User: What surface of the Acinetobacter lipoprotein SmpA/OmlA domain-containing protein does this nanobody cover?

Target: MNKKTLFALIFSALFAGCATTGNFEKRMEAKKGLSKEQLIDEMGIPAKEYKSESFEILEYYQSDTITLPRNSVSTVSGNTVYTNTTGGSYGVDCKLEFKLINGFVTNYRYTGALCKSY

Starting nanobody: ELQLVESGGGLVQAGGSLTVSCAASGRTISTDNMGWSRQAPGKERELVAGILPNGRTFYADSVKGRFTISRDNAKNTLYLQMNSLKPEDTAMYYCAAESGLGSWENGGDEFDYWGQGTQVTVSG

A model of the two together, with the target as the first chain:
């Protein structure tokens, strides 16, 4: 394989293997127009429901923990060693809300780093 | 600011057909969630048809198979074709729009923008 072909294959594989916010949004856009029953069939039971005279909100929530490799960098200043450590475990979540009007999904909104899809 | 103006309402006999139109101005509606809602005297407002930017449509059970919503982005206009009209379809018909992802407010209306409405009366 020449350099361009190898570089293209590596790039394609890395890109194809990542979960993205764009894919998440495409999947959520596909939920628009579903009935409440169809949405629950596809998404499962919501964590919370809110109902007003005008519309209804179904809220979904997910959380997880990610672990990044730890890296330490030490520097010496005089007789003192200073160490800076990065990485570790961090909590992430996704809060996703669907708005329903007359029993049909018309819109959605979300927040959180876990709101990504393959 | 988006403005919506309905037209085409009128008196029609049961079994007849009518098309109402909604002309939008101020900005394009190609990326909005659009709908037609109706309100008869003494009743709550009811969303009867909706259309999304990707062209997907949905209808209330009471009008499914009889009403067709469509959008002409070149004319910036929303339509509702109503067939096999019944006296219970008599109502003021409102064009409505929701713009922006996730822009609703708690306790707010189901749509951000509303027209003034056009009256449809089905006799007989």

Expert: It covers several strands, their adjoining loops and the end of a helix. All structures and outcomes here are computed, not measured. Numbering runs sequentially along each chain, without an antibody scheme. Each round edits the parent sequence, meaning the best binder so far.

User: Is the F58Y version a better binder than the start?

Expert: No, it is predicted to be poorer. Binder F58, in CDR2, rests against target F104 and T106. Tyrosine adds only a hydroxyl, yet leaves no reliable pose to explain the loss.

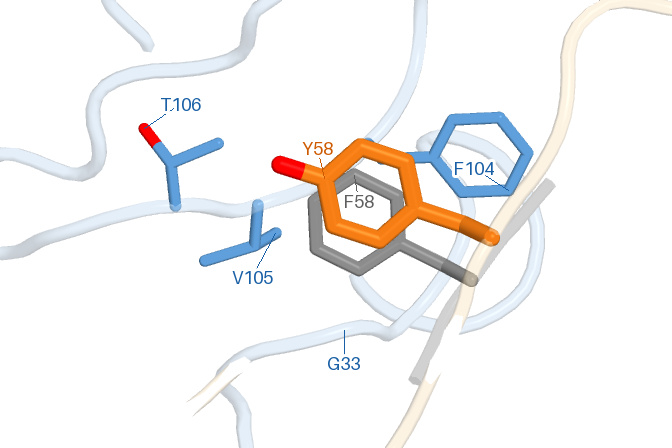
F58Y near target F104 and T106, with the old side chain gray, the new one orange and target residues blue. The close-ups each come from a single predicted structure, whose polar contacts are dashed; some don't hold up in repeat predictions, and the text doesn't count them.

User: What would you expect from N106L?

Expert: Expect much stronger binding. Asparagine at this CDR3 position has no steady contact. Leucine nestles against target Y50, S52, F55 and I57, and its backbone hydrogen-bonds to S52. Covering this largely hydrophobic patch probably drives the gain. The edit is kept.

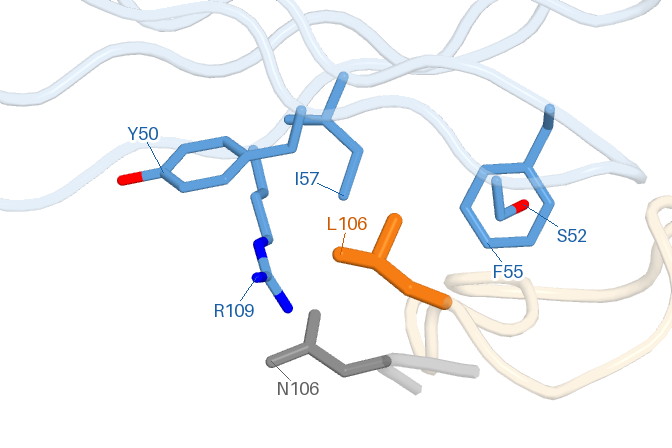
N106L beside target Y50, S52, F55 and I57.

User: How would you classify P53S with E105Q?

Expert: Affinity-enhancing, as modelled. Proline has no lasting contact, whereas binder S53 hydrogen-bonds to target E29 and K32, and binder N54 gains bonds to their backbones. Binder residue 105 only grazes target F55 either way. The contacts point toward serine, but neither edit is tested alone. Both carry forward.

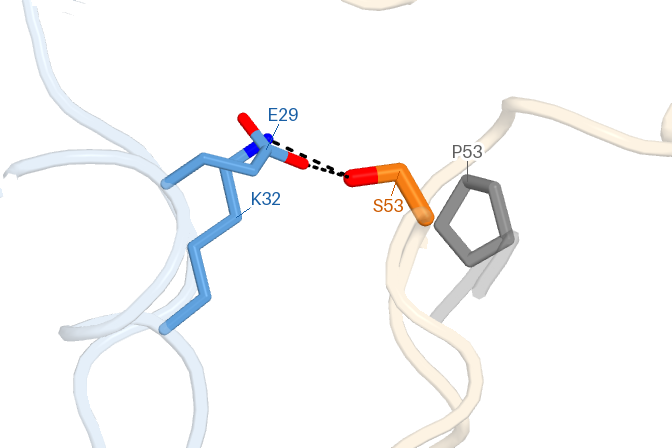
P53S beside target E29 and K32.

User: Does L106F tighten or loosen the modelled complex?

Expert: It loosens it. Phenylalanine keeps leucine's contacts with target Y50 and F55 and adds I57, so the contacts do not explain the decline. Leucine stays.

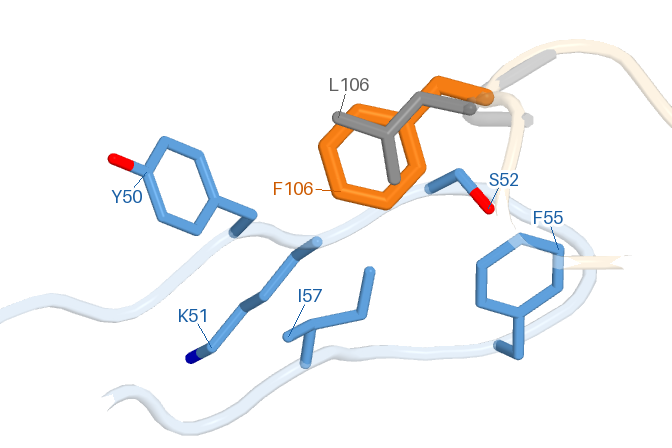
L106F among target Y50, F55 and I57.

User: Does N54R make a better binder than the parent sequence?

Expert: No, a far poorer one is predicted. Binder N54 hydrogen-bonds to the backbone of target E29 and K32, while the arginine variant cannot be placed reliably. A short amide may suit that spacing better than a long, charged chain.

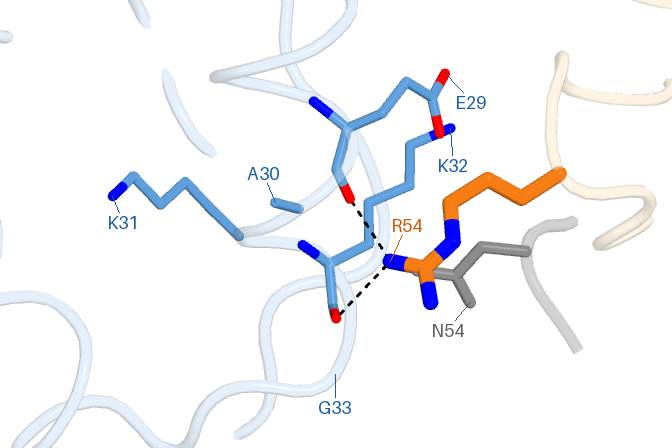
N54R near target E29 and K32.

User: What should I expect from F58V?

Expert: Probably stronger binding. Phenylalanine lies against target F104 and T106; valine lies against G33 and F104. Given tyrosine's result, this spot seems to prefer a compact nonpolar group. Valine joins the parent sequence.

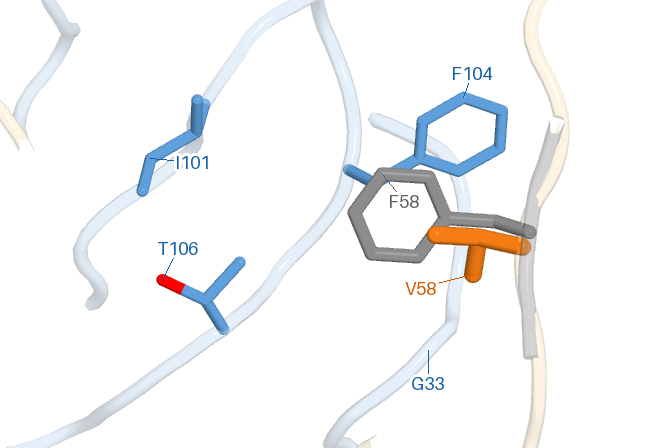
F58V beside target G33, F104 and T106.

User: Is E98D with Q105G enhancing, reducing or neutral for affinity?

Expert: Strongly reducing, by prediction. Binder E98 forms a salt bridge with target K99, hydrogen-bonds to N107 and presses against both. Aspartate, one carbon shorter, keeps only the hydrogen bond. Binder residue 105 still skims target F55, but binder L106 and E110 lose their packing on that ring. Shorter reach or glycine's flexibility could be responsible, and neither edit is kept.

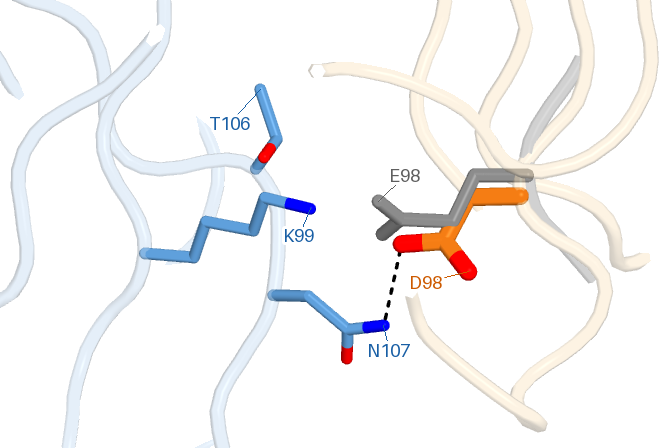
E98D near target K99 and N107.

User: In the model, is the complex tighter or looser with E110K?

Expert: Much looser. Binder E110 contacts target S54, F55 and I101, and its backbone bonds to K99. Lysine yields no dependable pose, perhaps because it brings another positive charge near target K99.

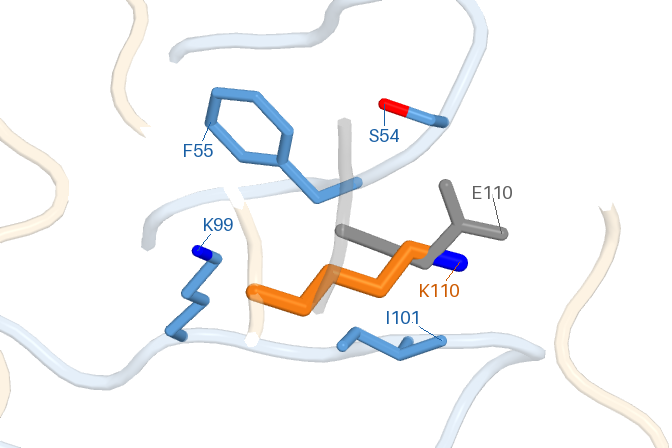
E110K among target S54, F55, K99 and I101.

User: Does N54A improve on the parent sequence?

Expert: No, predicted binding is far poorer. Alanine's methyl cannot replace asparagine's hydrogen bonds to the backbone of target E29 and K32, and the binder's placement becomes uncertain. With arginine also losing, the amide itself appears important.

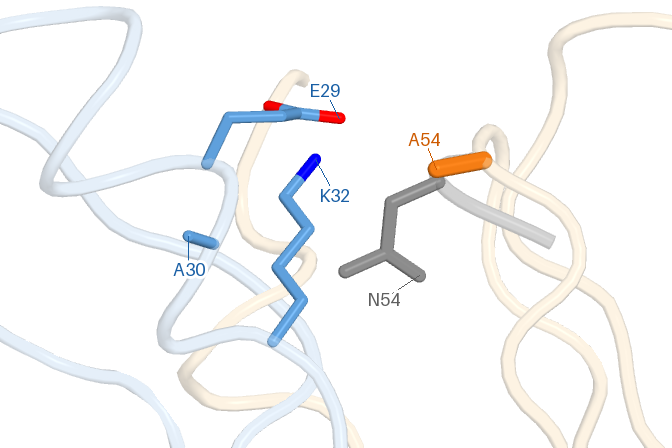
N54A laid onto the parent's pose, near target E29, A30 and K32.

User: What would N33Y do against the target?

Expert: Expect much weaker binding. Binder N33, in CDR1, hydrogen-bonds to the backbone of target T106. Tyrosine trades that bond for packing against target I101 and T106. Although CDR2 gains contacts, binder framework residue L47 loses its contact with target I101 and its backbone bond to N102, suggesting that the ring shifts how the binder sits.

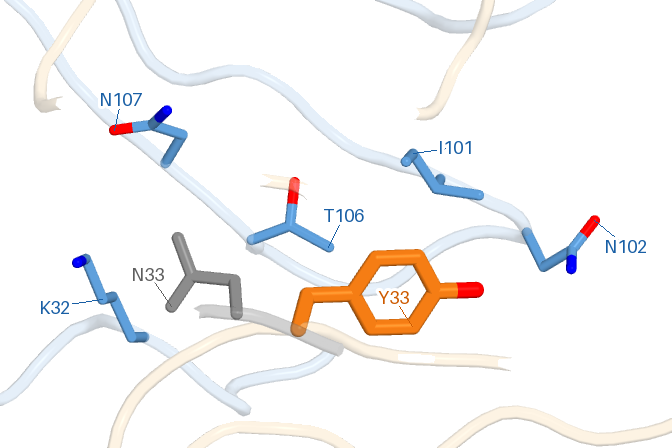
N33Y beside target I101, N102 and T106.

User: Which affinity class fits S53W?

Expert: Sharply affinity-reducing in the prediction. Binder S53 hydrogen-bonds to target E29 and K32, while tryptophan gives no trustworthy arrangement. Its bulk probably fits poorly at the helix end.

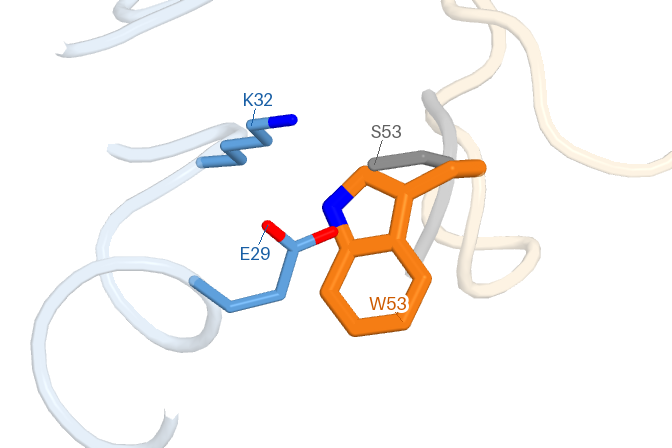
S53W laid onto the parent's pose, beside target E29 and K32.

User: Do V58E and G107Y together tighten or loosen the complex?

Expert: They greatly loosen the modelled complex. Binder V58 sits against target G33 and F104, and binder G107 brushes target S52; the variant has no convincing pose. Charge on a nonpolar surface could hurt, as could bulk replacing glycine, but the effects cannot be separated.

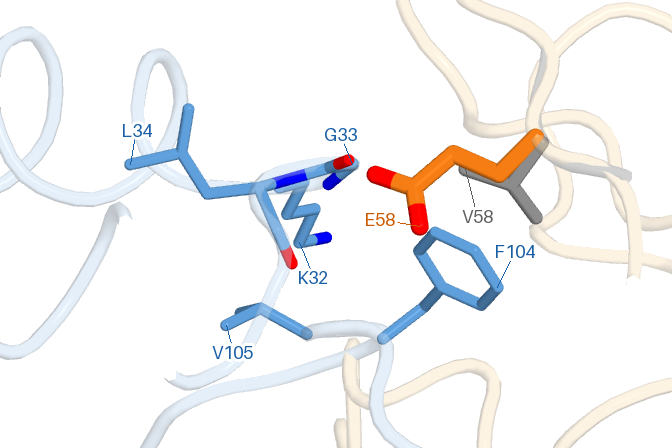
V58E laid onto the parent's pose, near target G33 and F104.

User: Is the binder better with L101W and W104L?

Expert: No, it is predicted to be far worse. Binder W104 spreads across target I57, E97, F98, K99, N107, Y108 and R109, whereas binder L101 hardly reaches target N107. The variant cannot be positioned with confidence. Losing the broad ring is a plausible cause, though added bulk at 101 may contribute.

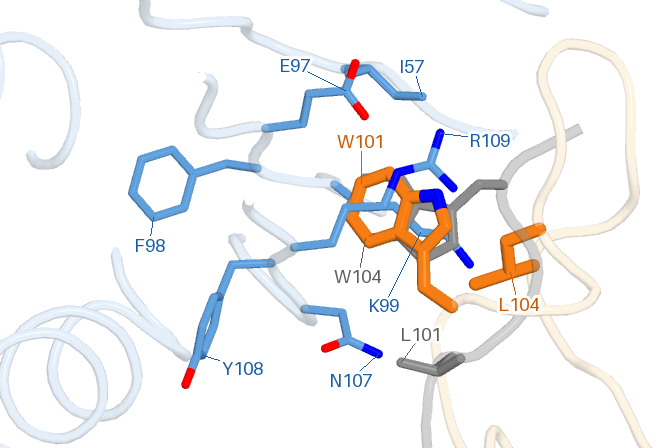
W104L and L101W with target I57, E97, K99, N107 and R109.

User: What would you expect from L106F now that the parent sequence carries V58?

Expert: Expect roughly unchanged binding. Leucine touches target Y50, S52 and F55; phenylalanine touches Y50 and I57. Elsewhere, hydrogen bonds form to target K32 and N107 while one to K99 disappears, so the changes may balance. An edit's effect can depend on the surrounding sequence. Leucine remains.

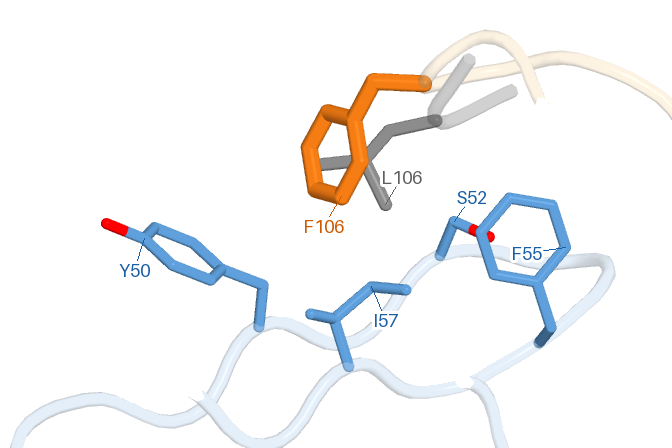
L106F beside target Y50, S52, F55 and I57.

User: How does L106N classify?

Expert: Affinity-reducing, as computed. Asparagine retains contact with target Y50 but gives up S52 and F55. Binder G108 also loses its backbone bond to target S54, and binder E110 its contact with target F55. Leucine may help seat this stretch of CDR3.

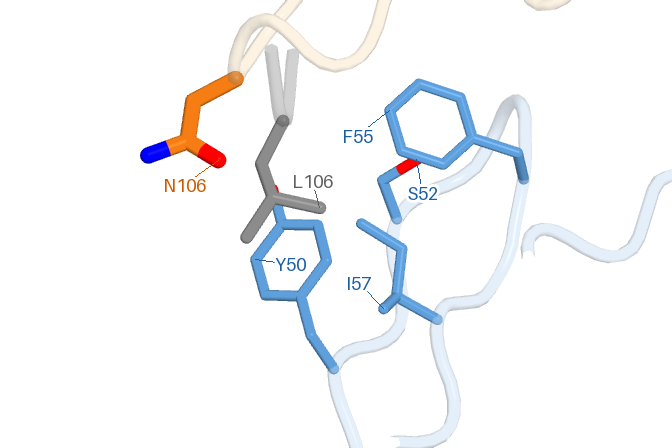
L106N near target Y50, S52 and F55.

User: Which design ranks highest overall?

Expert: The one carrying P53S, F58V, E105Q and N106L. It ranks far above the start, with moderate confidence in its predicted interface.

Its sequence: ELQLVESGGGLVQAGGSLTVSCAASGRTISTDNMGWSRQAPGKERELVAGILSNGRTVYADSVKGRFTISRDNAKNTLYLQMNSLKPEDTAMYYCAAESGLGSWQLGGDEFDYWGQGTQVTVSG

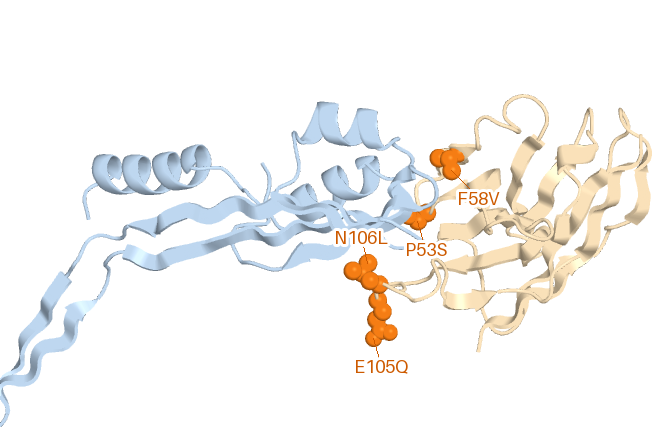
The whole final complex, with the target pale blue, the binder pale orange and side chains that differ from the start as orange spheres.

User: What does this target want from a binder?

Expert: The predictions favor leucine at binder 106, against target Y50 and F55, and compact valine at binder 58, against target G33 and F104. They favor small hydrogen-bonding side chains elsewhere: binder S53 and N54 for target E29 and K32, and binder N33 for the backbone of target T106. Around target K99, they support keeping the binder's acidic E110 and E98 and its broad W104 ring, though the evidence for the latter two comes from paired edits.

They disfavor large aromatics at binder 33, 53 and 58, arginine or alanine at 54, asparagine at 106 and lysine at 110.